Researcher: This site on a bacterial ABM domain-containing protein mixes exposed hydrophobic side chains with carboxylates and backbone polar groups. How can an antibody Fv cover the former while giving the latter partners to replace water?

The target is MNTSSNVLVSIAVLKAKAGKEQALKQELLALVEPTRAEPGNLDYVLFKLRDEQGTFYMREAFRDQAALDAHFSMPYFQRFAATVDDLLEEPLQLIFLEQVSA

The starting Fv is VH: EVQLVQSGAEVKKPGSSVKVSCKASGGTFNNYVTSWVRQAPGQGLEWMGGIFSGTGSANYAQKFQGRVTITADESTSTAYMELSSLRSEDTAVYYCARGHLFTQRGGPSWGQGTLVTVSS VL: NFMLTQPHSVSESPGKTVTISCTRSSGNIGDLKVYWYQQRPGSAPTTVIYRNDKRPSGVPDRFSGSIDSSSNSASLTISGLKTEDEADYYCQSFDIGSFSWVFGGGTKLTVL

Computed backbone of the complex, before any changes:
């Protein structure tokens, strides 16, 4: 075993509605520093698709399921989750990944 | 959009187990939660637990912890709820419901319900 | 964890307006997205309001939902009551961190 089998690695994909791109960007940026301060967060980086307005990717890693559950329970995350769908063209996609390289 | 079809009614003896299935069609959301909700005769809706498709993590209401197991088979788009050590109080209609973890446009989809009767 | 409290029953005459409350026991109702379900006898629940104040396709506009931060509650309002509206109504919210659903106790609406 070359990594912790409990680590949850994911990419969140968020596509803004037309005219909501800056609002979505601001909501996502607001998650970055509080999330990185969580003891169980290992990685949290926001990207924007280079050639397209309003498509964002959050690269994420959490120590284990308990760490991810703690993240979802944070007040700042719950506020984000309660409002984000109003900004999205389509439902948020969270893609869980298995690390295959060392 | 998502249509949920549950397995048929069951009659069980006290002390046995029941496993109810919930097959989804139509939707393709990868980030869904399938929840199980029961309703005893004349009573309200009671959440039993749910499973998140992204990690396979299941959570259970404290009342059912230790007696309920919720699983999913992604290849068949089917979720299962197994309730063990059945008692007469477990007589209820059991519903599955499915929604996206963060965004439930139009609300969750509900299965038609499965009557489980526990009698000696 | 929090509880959602509903009145046990309400009644009103056809053509009138009824409001069913859903009060959060702890924490702020504004931090939730509230769902409302209608359930007729022998049937599965159906959604009449999602995410506080939105109607699914096919739900009449006489059904509306609202949030009141001062009373820490959500409300389902049904105007122009019809006898077909006689049903049980449940509010519900979702705790995303635990994947838990929290239901109100339900309200029996009688249309007299």
């Amino acid at each position: 075993m070359n990594t912790s089998s409990n680590v949850l690695v994911s990419i969140a994909v968020l596509k803004a509605k037309a005219g909501k791109e800056q609002a979505l960007k601001q909501e996502l940026l607001a998650l970055v520093e509080p999330t990185r301060a969580e003891p169980g967060n290992l990685d949290y980086v926001l990207f924007k698709l280079r050639d397209e307005q309003g498509t964002f990717y959050m690269r994420e890693a959490f120590r284990d399921q308990a760490a991810l559950d703690a993240h979802f329970s944070m007040p700042y995350f719950q506020r984000f989750a309660a409002t984000v769908d109003d900004l999205l063209e389509e439902p948020l996609q969270l893609i869980f990944l298995e690390q295959v390289s060392a | 959009e998502v249509q949920l079809v549950q397995s048929g009614a069951e009659v069980k003896k006290p002390g046995s187990s029941v496993k109810v299935s919930c097959k989804a069609s139509g939707g393709t959301f990868n980030n869904y939660v399938t929840s199980w909700v029961r309703q005893a005769p004349g009573q309200g809706l009671e959440w039993m637990g749910g499973i998140f498709s992204g990690t396979g993590s299941a959570n259970y209401a404290q009342k059912f912890q230790g007696r309920v197991t919720i699983t999913a088979d992604e290849s068949t788009s089917t979720a299962y709820m197994e309730l063990s050590s059945l008692r007469s109080e477990d007589t209820a209609v059991y519903y599955c419901a499915r929604g996206h973890l963060f965004t439930q446009r139009g609300g969750p989809s509900w299965g038609q319900g499965t009557l489980v009767t526990v009698s000696s | 964890n929090f509880m959602l409290t509903q009145p046990h029953s309400v009644s009103e005459s056809p053509g009138k307006t009824v409001t069913i409350s859903c009060t959060r026991s702890s924490g702020n109702i504004g931090d939730l997205k509230v769902y409302w379900y209608q359930q007729r006898p022998g049937s599965a629940p159906t959604t009449v309001i999602y995410r506080n104040d939105k109607r699914p396709s096919g739900v009449p506009d006489r059904f509306s939902g609202s949030i009141d931060s001062s009373s820490n509650s959500a409300s389902l309002t049904i105007s122009g009551l019809k006898t077909e509206d006689e049903a049980d109504y449940y509010c519900q919210s979702f705790d995303i961190g635990s994947f838990s659903w929290v239901f109100g106790g339900g309200t029996k609406l009688t249309v007299l």

Modeller: The structures and binding effects here are computed predictions, not experimental results. Numbering is sequential along each chain; binder residues are marked heavy or light, and all others are the target's.

Researcher: Take heavy Asn31→Asp, Gly54→Val and Arg105→Asn with light Lys33→Gln. Heavy Asn31 and light Lys33 hydrogen-bond to the backbones of Leu94 and Ala82 respectively, and heavy Gly54 grazes Phe96. Heavy Arg105 salt-bridges Asp85 and bonds to the backbones of Asp85, Leu88 and Glu89. Is binding increased, decreased or unchanged?

Modeller: Greatly decreased, in the prediction, with no reliable pose. Removing two positive charges and adding a negative one probably suits this acidic surface poorly.

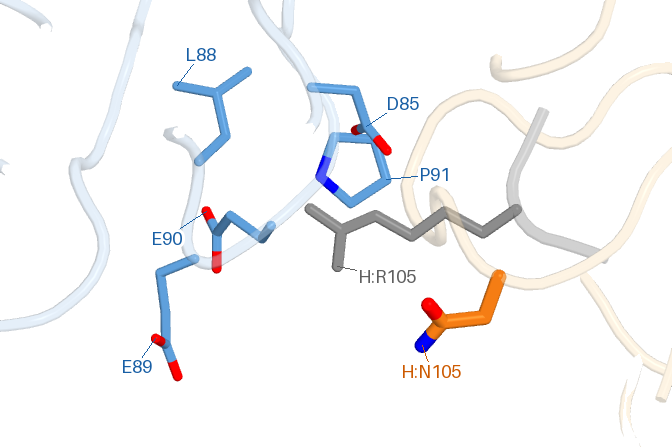
Heavy Arg105→Asn is overlaid on the earlier pose near Asp85, Leu88 and Glu89, with the old side chain gray, the new orange and target residues blue. The close-ups each come from a single predicted structure, whose polar contacts are dashed; the description keeps to bonds found in a majority of the models.

Researcher: Consider heavy Gly54→Met, Ser57→Asn and His100→Ile with light Arg51→Lys. Heavy Gly54 borders Phe96, heavy Ser57 touches Gln65, and heavy His100 contacts Pro91 and bonds to Leu92's backbone. Light Arg51 pairs with Asp86 and bonds to Ala82's backbone. Stronger or weaker?

Modeller: Weaker, as modelled, and its placement is uncertain. Isoleucine lacks histidine's hydrogen-bonding ring, which may contribute.

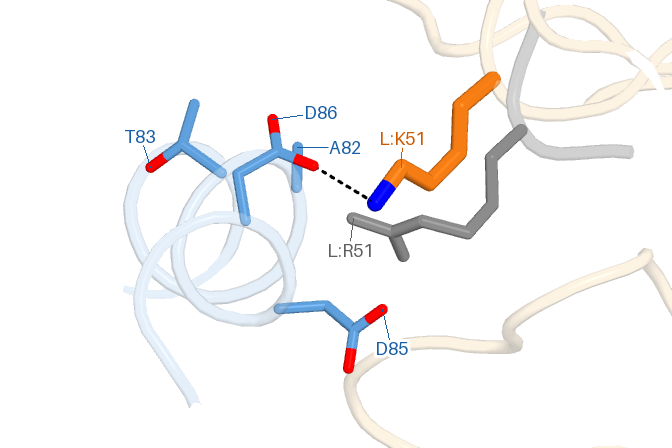
Light Arg51→Lys is shown with Ala82, Asp85 and Asp86.

Researcher: What about heavy Asn31→Val, Ser57→Thr, Phe102→Ile and Arg105→Tyr? The phenylalanine nestles against Phe72, Phe77 and Leu92; the others meet Leu94, Gln65 and Asp85 respectively. Upgrade or downgrade?

Modeller: A large predicted downgrade, without a trustworthy pose. Losing aromatic packing and a salt bridge together is a plausible cause.

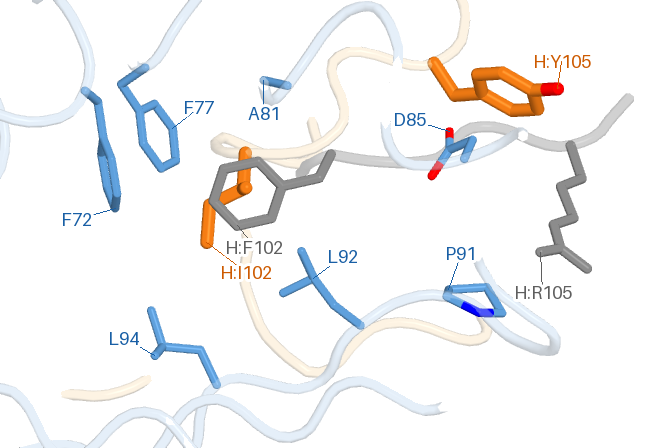
Heavy Phe102→Ile and Arg105→Tyr appear with Phe72, Phe77, Asp85 and Leu92.

Researcher: Suppose the running best acquires heavy Phe102→Ser, Thr103→His and Arg105→Tyr with light Gly97→Pro. The phenylalanine covers that hydrophobic patch, the threonine and arginine touch Asp85, and the glycine skims Asp69, Phe72 and Ser73. Which way does binding move?

Modeller: Sharply downward is the expectation. No dependable pose emerges, but serine probably cannot cover the patch, and tyrosine offers Asp85 no countercharge.

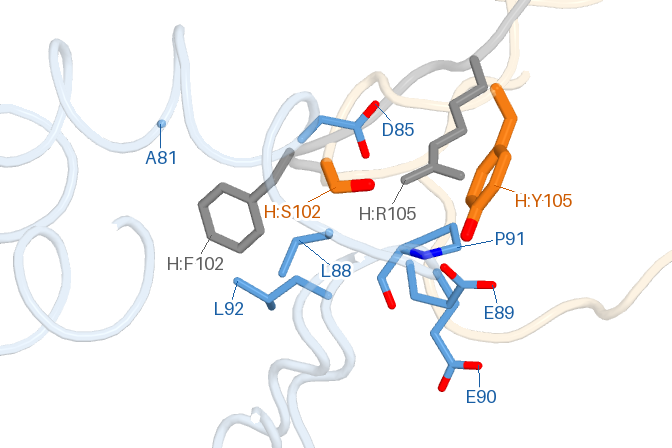
Heavy Arg105→Tyr and Phe102→Ser are overlaid on the earlier pose near Ala81, Asp85 and Leu92.

Researcher: Classify heavy Phe52→Val, Gly54→Arg and His100→Tyr with light Gly97→His. Heavy Phe52 rests on Phe96, heavy His100 holds Leu92, and both glycines make only glancing contact. Enhancing, neutral or detrimental?

Modeller: Strongly detrimental to predicted affinity, with the pose unresolved. Valine may cover Phe96 poorly, or the larger replacements may crowd the interface.

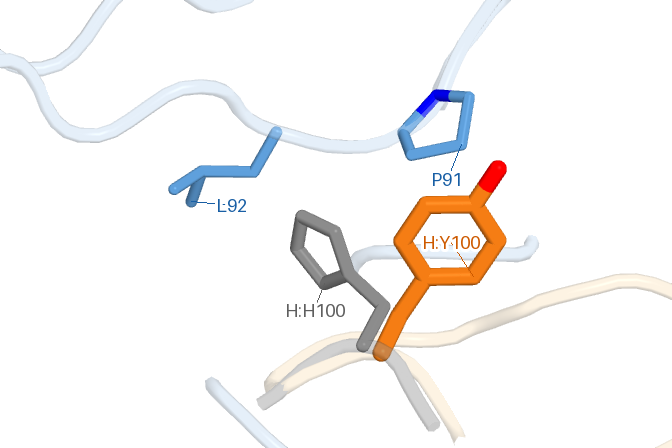
Heavy His100→Tyr is overlaid on the earlier pose beside Pro91 and Leu92.

Researcher: Still on the starting design, do heavy Ser57→His and Thr103→Phe increase or decrease binding? The old residues touch Gln65 and Asp85 respectively.

Modeller: Predicted binding increases, and both mutations carry forward. The histidine keeps Gln65, while the phenylalanine has no consistent partner. Heavy Phe102 gains Ala81, and heavy Gln104 gains Asp85 and takes over the Leu92 backbone bond from heavy His100; heavy Phe29 loses Pro91. The benefit may come from the heavy CDR3 loop resettling.

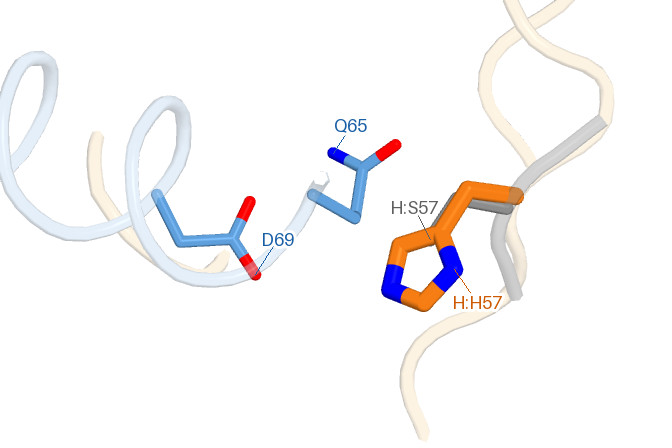
Heavy Ser57→His is shown with Gln65 and Asp69.

Researcher: Heavy Asn31→Phe and light Arg51→Lys replace residues bonded to the backbones of Leu94 and Ala82. Would you call the result stronger or weaker?

Modeller: Much weaker, by prediction, with no credible placement. Phenylalanine's side chain cannot make asparagine's bond, and lysine may not reproduce arginine's geometry.

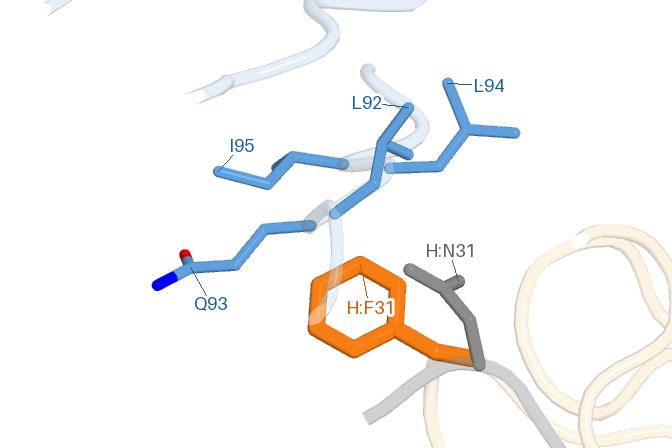
Heavy Asn31→Phe appears beside Gln93 and Leu94.

Researcher: Is heavy Thr55→Tyr with heavy Arg105→His an upgrade or a downgrade? The threonine lies against Phe96; the arginine engages Asp85 and the Leu88 and Glu89 backbones.

Modeller: A computed downgrade, leaving the pose in doubt. Histidine is shorter and mostly neutral, so it probably cannot serve all the arginine's partners.

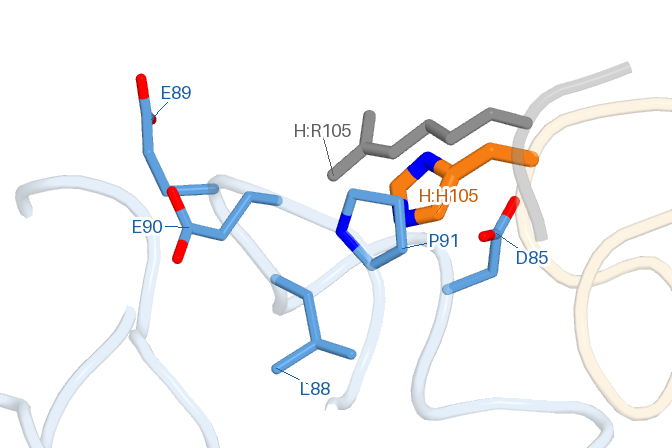
Heavy Arg105→His is shown with Asp85, Leu88 and Glu89.

Researcher: Imagine heavy Gln104→Val with light Lys33→Ser. The glutamine touches Asp85 and bonds to Leu92's backbone, and the lysine leans on Ala82. Where does binding go?

Modeller: Upward, as predicted for this pair, making it the running best. Valine keeps Asp85, while serine scarcely reaches Ala82. Heavy His100 recovers its Leu92 bond, heavy Leu101 meets Phe72, and light Asp95 bonds to Ser73. Smaller side chains may let their neighbours seat better, though neither mutation is isolated.

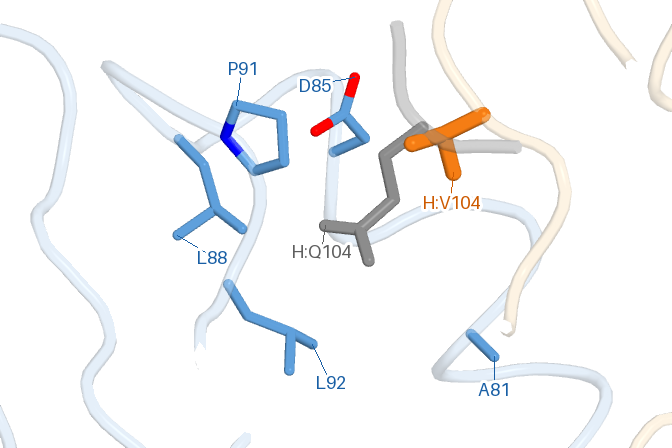
Heavy Gln104→Val appears with Asp85 and Leu92.

Researcher: How would you classify heavy Thr55→Tyr and Val104→Ser? The threonine now bonds to Gln65 and touches Phe96, and the valine rests on Asp85.

Modeller: Detrimental to modelled affinity. Tyrosine exchanges the Gln65 hydrogen bond for one to Asp69 and adds packing with Leu8 and Leu68, while serine bonds to Asp85. These contacts do not readily explain the decline.

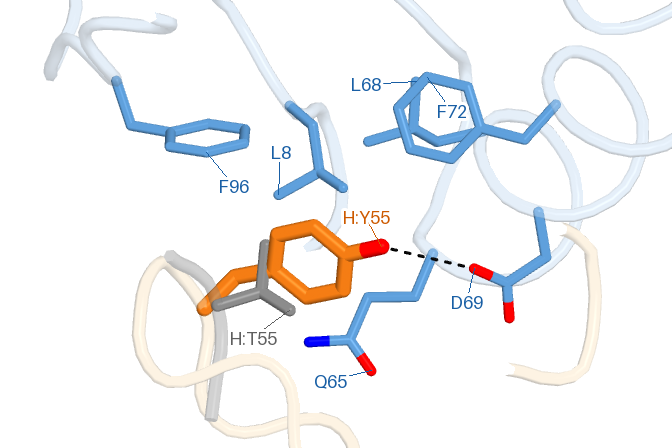
Heavy Thr55→Tyr is shown among Leu8, Gln65, Leu68, Asp69 and Phe96.

Researcher: Heavy Phe52→Ser and Thr55→Leu change two residues touching Phe96, the latter also bonded to Gln65. Is binding increased, decreased or unchanged?

Modeller: Predicted binding is greatly decreased, and no pose is convincing. The pair likely sacrifices both ring packing and the hydroxyl's bond.

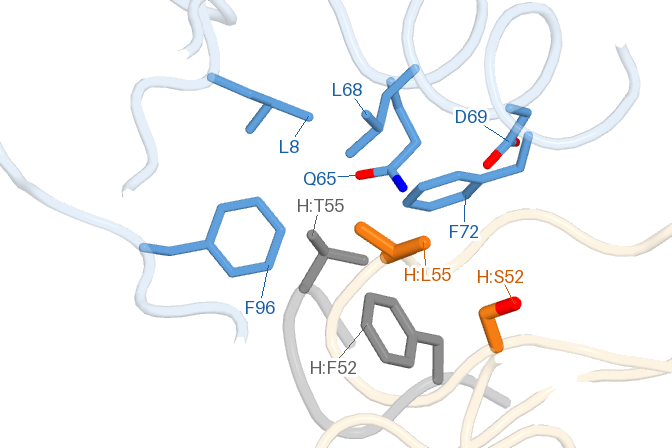
Heavy Thr55→Leu and Phe52→Ser appear with Leu8, Gln65 and Phe96.

Researcher: With heavy Asn59→Ala and Leu101→Val, is the binder stronger or weaker? The asparagine only brushes Asp69, and the leucine presses against Phe72.

Modeller: Far weaker, as computed. Neither replacement holds a target contact, and light Asp95 loses its bonds to Ser73 and Gln78, although heavy Asn31 gains Gln93. Valine may be too short to reach Phe72.

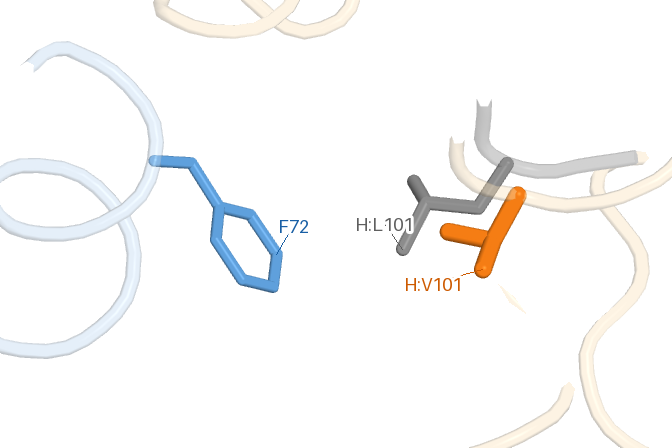
Heavy Leu101→Val is shown beside Phe72.

Researcher: Revisit heavy Thr55→Tyr and Arg105→His on this running best. The threonine meets Gln65 and Phe96, and the arginine engages Asp85, Leu88, Glu90 and Pro91. Upgrade or downgrade?

Modeller: A large downgrade in predicted binding. Tyrosine touches Leu8, Gln65 and Phe96 without hydrogen bonding, and histidine retains only Pro91. Light-chain contacts with Ser73 and Gln78 also go. The missing salt bridge and backbone bond probably contribute.

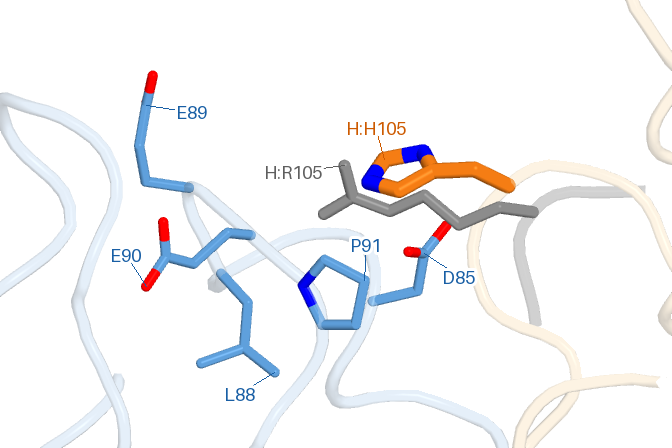
Heavy Arg105→His appears with Asp85, Leu88 and Pro91.

Researcher: Suppose it acquires heavy Leu101→Met and Val104→Arg with light Leu32→Asn and Ile96→Val. The heavy residues touch Phe72 and Asp85 respectively; both light residues touch Gln78, and the isoleucine also Phe72. Which way does binding move?

Modeller: Upward in the prediction, so all four carry forward. Methionine spans Phe72 and Leu94, light Asn32 hydrogen-bonds to Gln78, and light Val96 meets Phe77 and Ala81. The arginine finds no lasting partner. Heavy Asn31 gains Gln93, while light Asp95 loses Ser73. Broader hydrophobic coverage and a polar partner for Gln78 may help, but the credit cannot be divided.

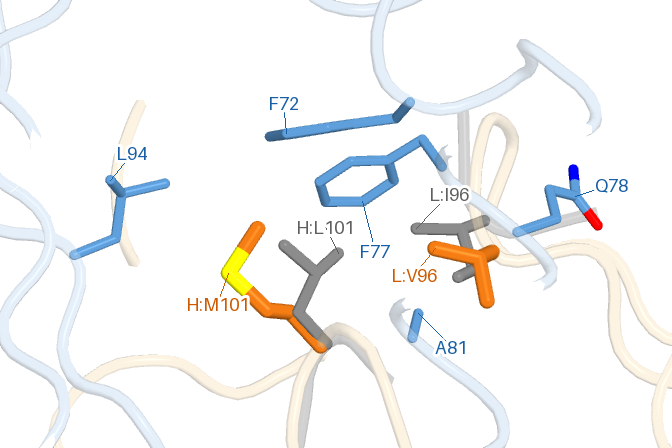
Light Ile96→Val and heavy Leu101→Met are shown with Phe72, Phe77, Gln78, Ala81 and Leu94.

Researcher: Heavy Gly54→Met and light Asp31→Gln replace residues that just reach Phe96 and Gln78 respectively. Enhancing, neutral or detrimental?

Modeller: Severely detrimental to expected affinity, with no secure pose. Such faint contacts do not explain it; perhaps the loop needs glycine's small size or flexibility.

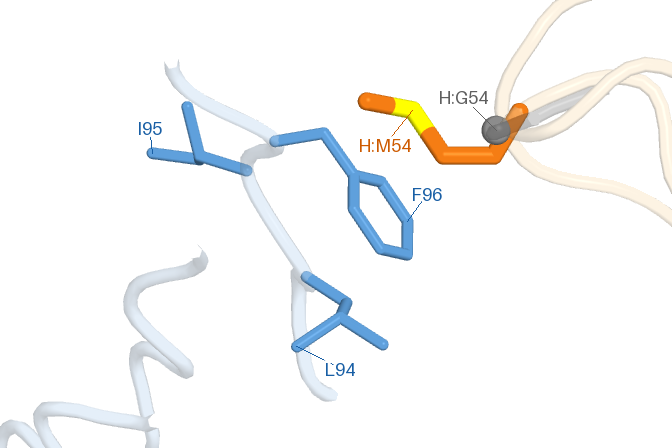
Heavy Gly54→Met is overlaid on the earlier pose near Leu94, Ile95 and Phe96.

Researcher: Which design is best overall?

Modeller: The one carrying heavy Ser57→His, Leu101→Met, Thr103→Phe and Gln104→Arg (by way of valine), with light Leu32→Asn, Lys33→Ser and Ile96→Val. It is predicted to bind far better than the start, with moderate confidence in the interface.

Its sequence is VH: EVQLVQSGAEVKKPGSSVKVSCKASGGTFNNYVTSWVRQAPGQGLEWMGGIFSGTGHANYAQKFQGRVTITADESTSTAYMELSSLRSEDTAVYYCARGHMFFRRGGPSWGQGTLVTVSS VL: NFMLTQPHSVSESPGKTVTISCTRSSGNIGDNSVYWYQQRPGSAPTTVIYRNDKRPSGVPDRFSGSIDSSSNSASLTISGLKTEDEADYYCQSFDVGSFSWVFGGGTKLTVL

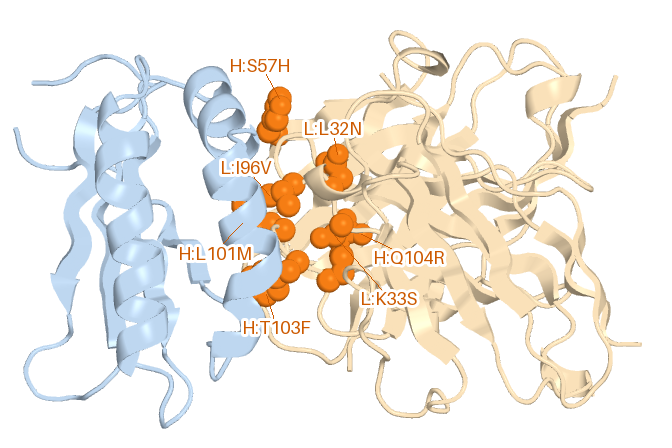
The final complex shows the target in pale blue, the binder in pale orange and the changed side chains as orange spheres.

Researcher: What does this target want from a binder?

Modeller: The predictions favor aromatic or long hydrophobic side chains over its nonpolar patches: heavy Phe52 on Phe96, heavy Met101 and Phe102 around Phe72, and heavy Phe103, which in the final design covers Val84, Pro91 and Leu92. They favor arginines at heavy 105, facing Asp85, and light 51, facing Asp85 and Asp86. Heavy Asn31 and His100 supply bonds to the target's backbone, while heavy Thr55, heavy His57 and light Asn32 partner Gln65, Asp69 and Gln78 respectively.

They disfavor replacing heavy Arg105, shrinking heavy 52, 101 or 102, and enlarging heavy 54 or 55, although each warning rests on mutations made in combination.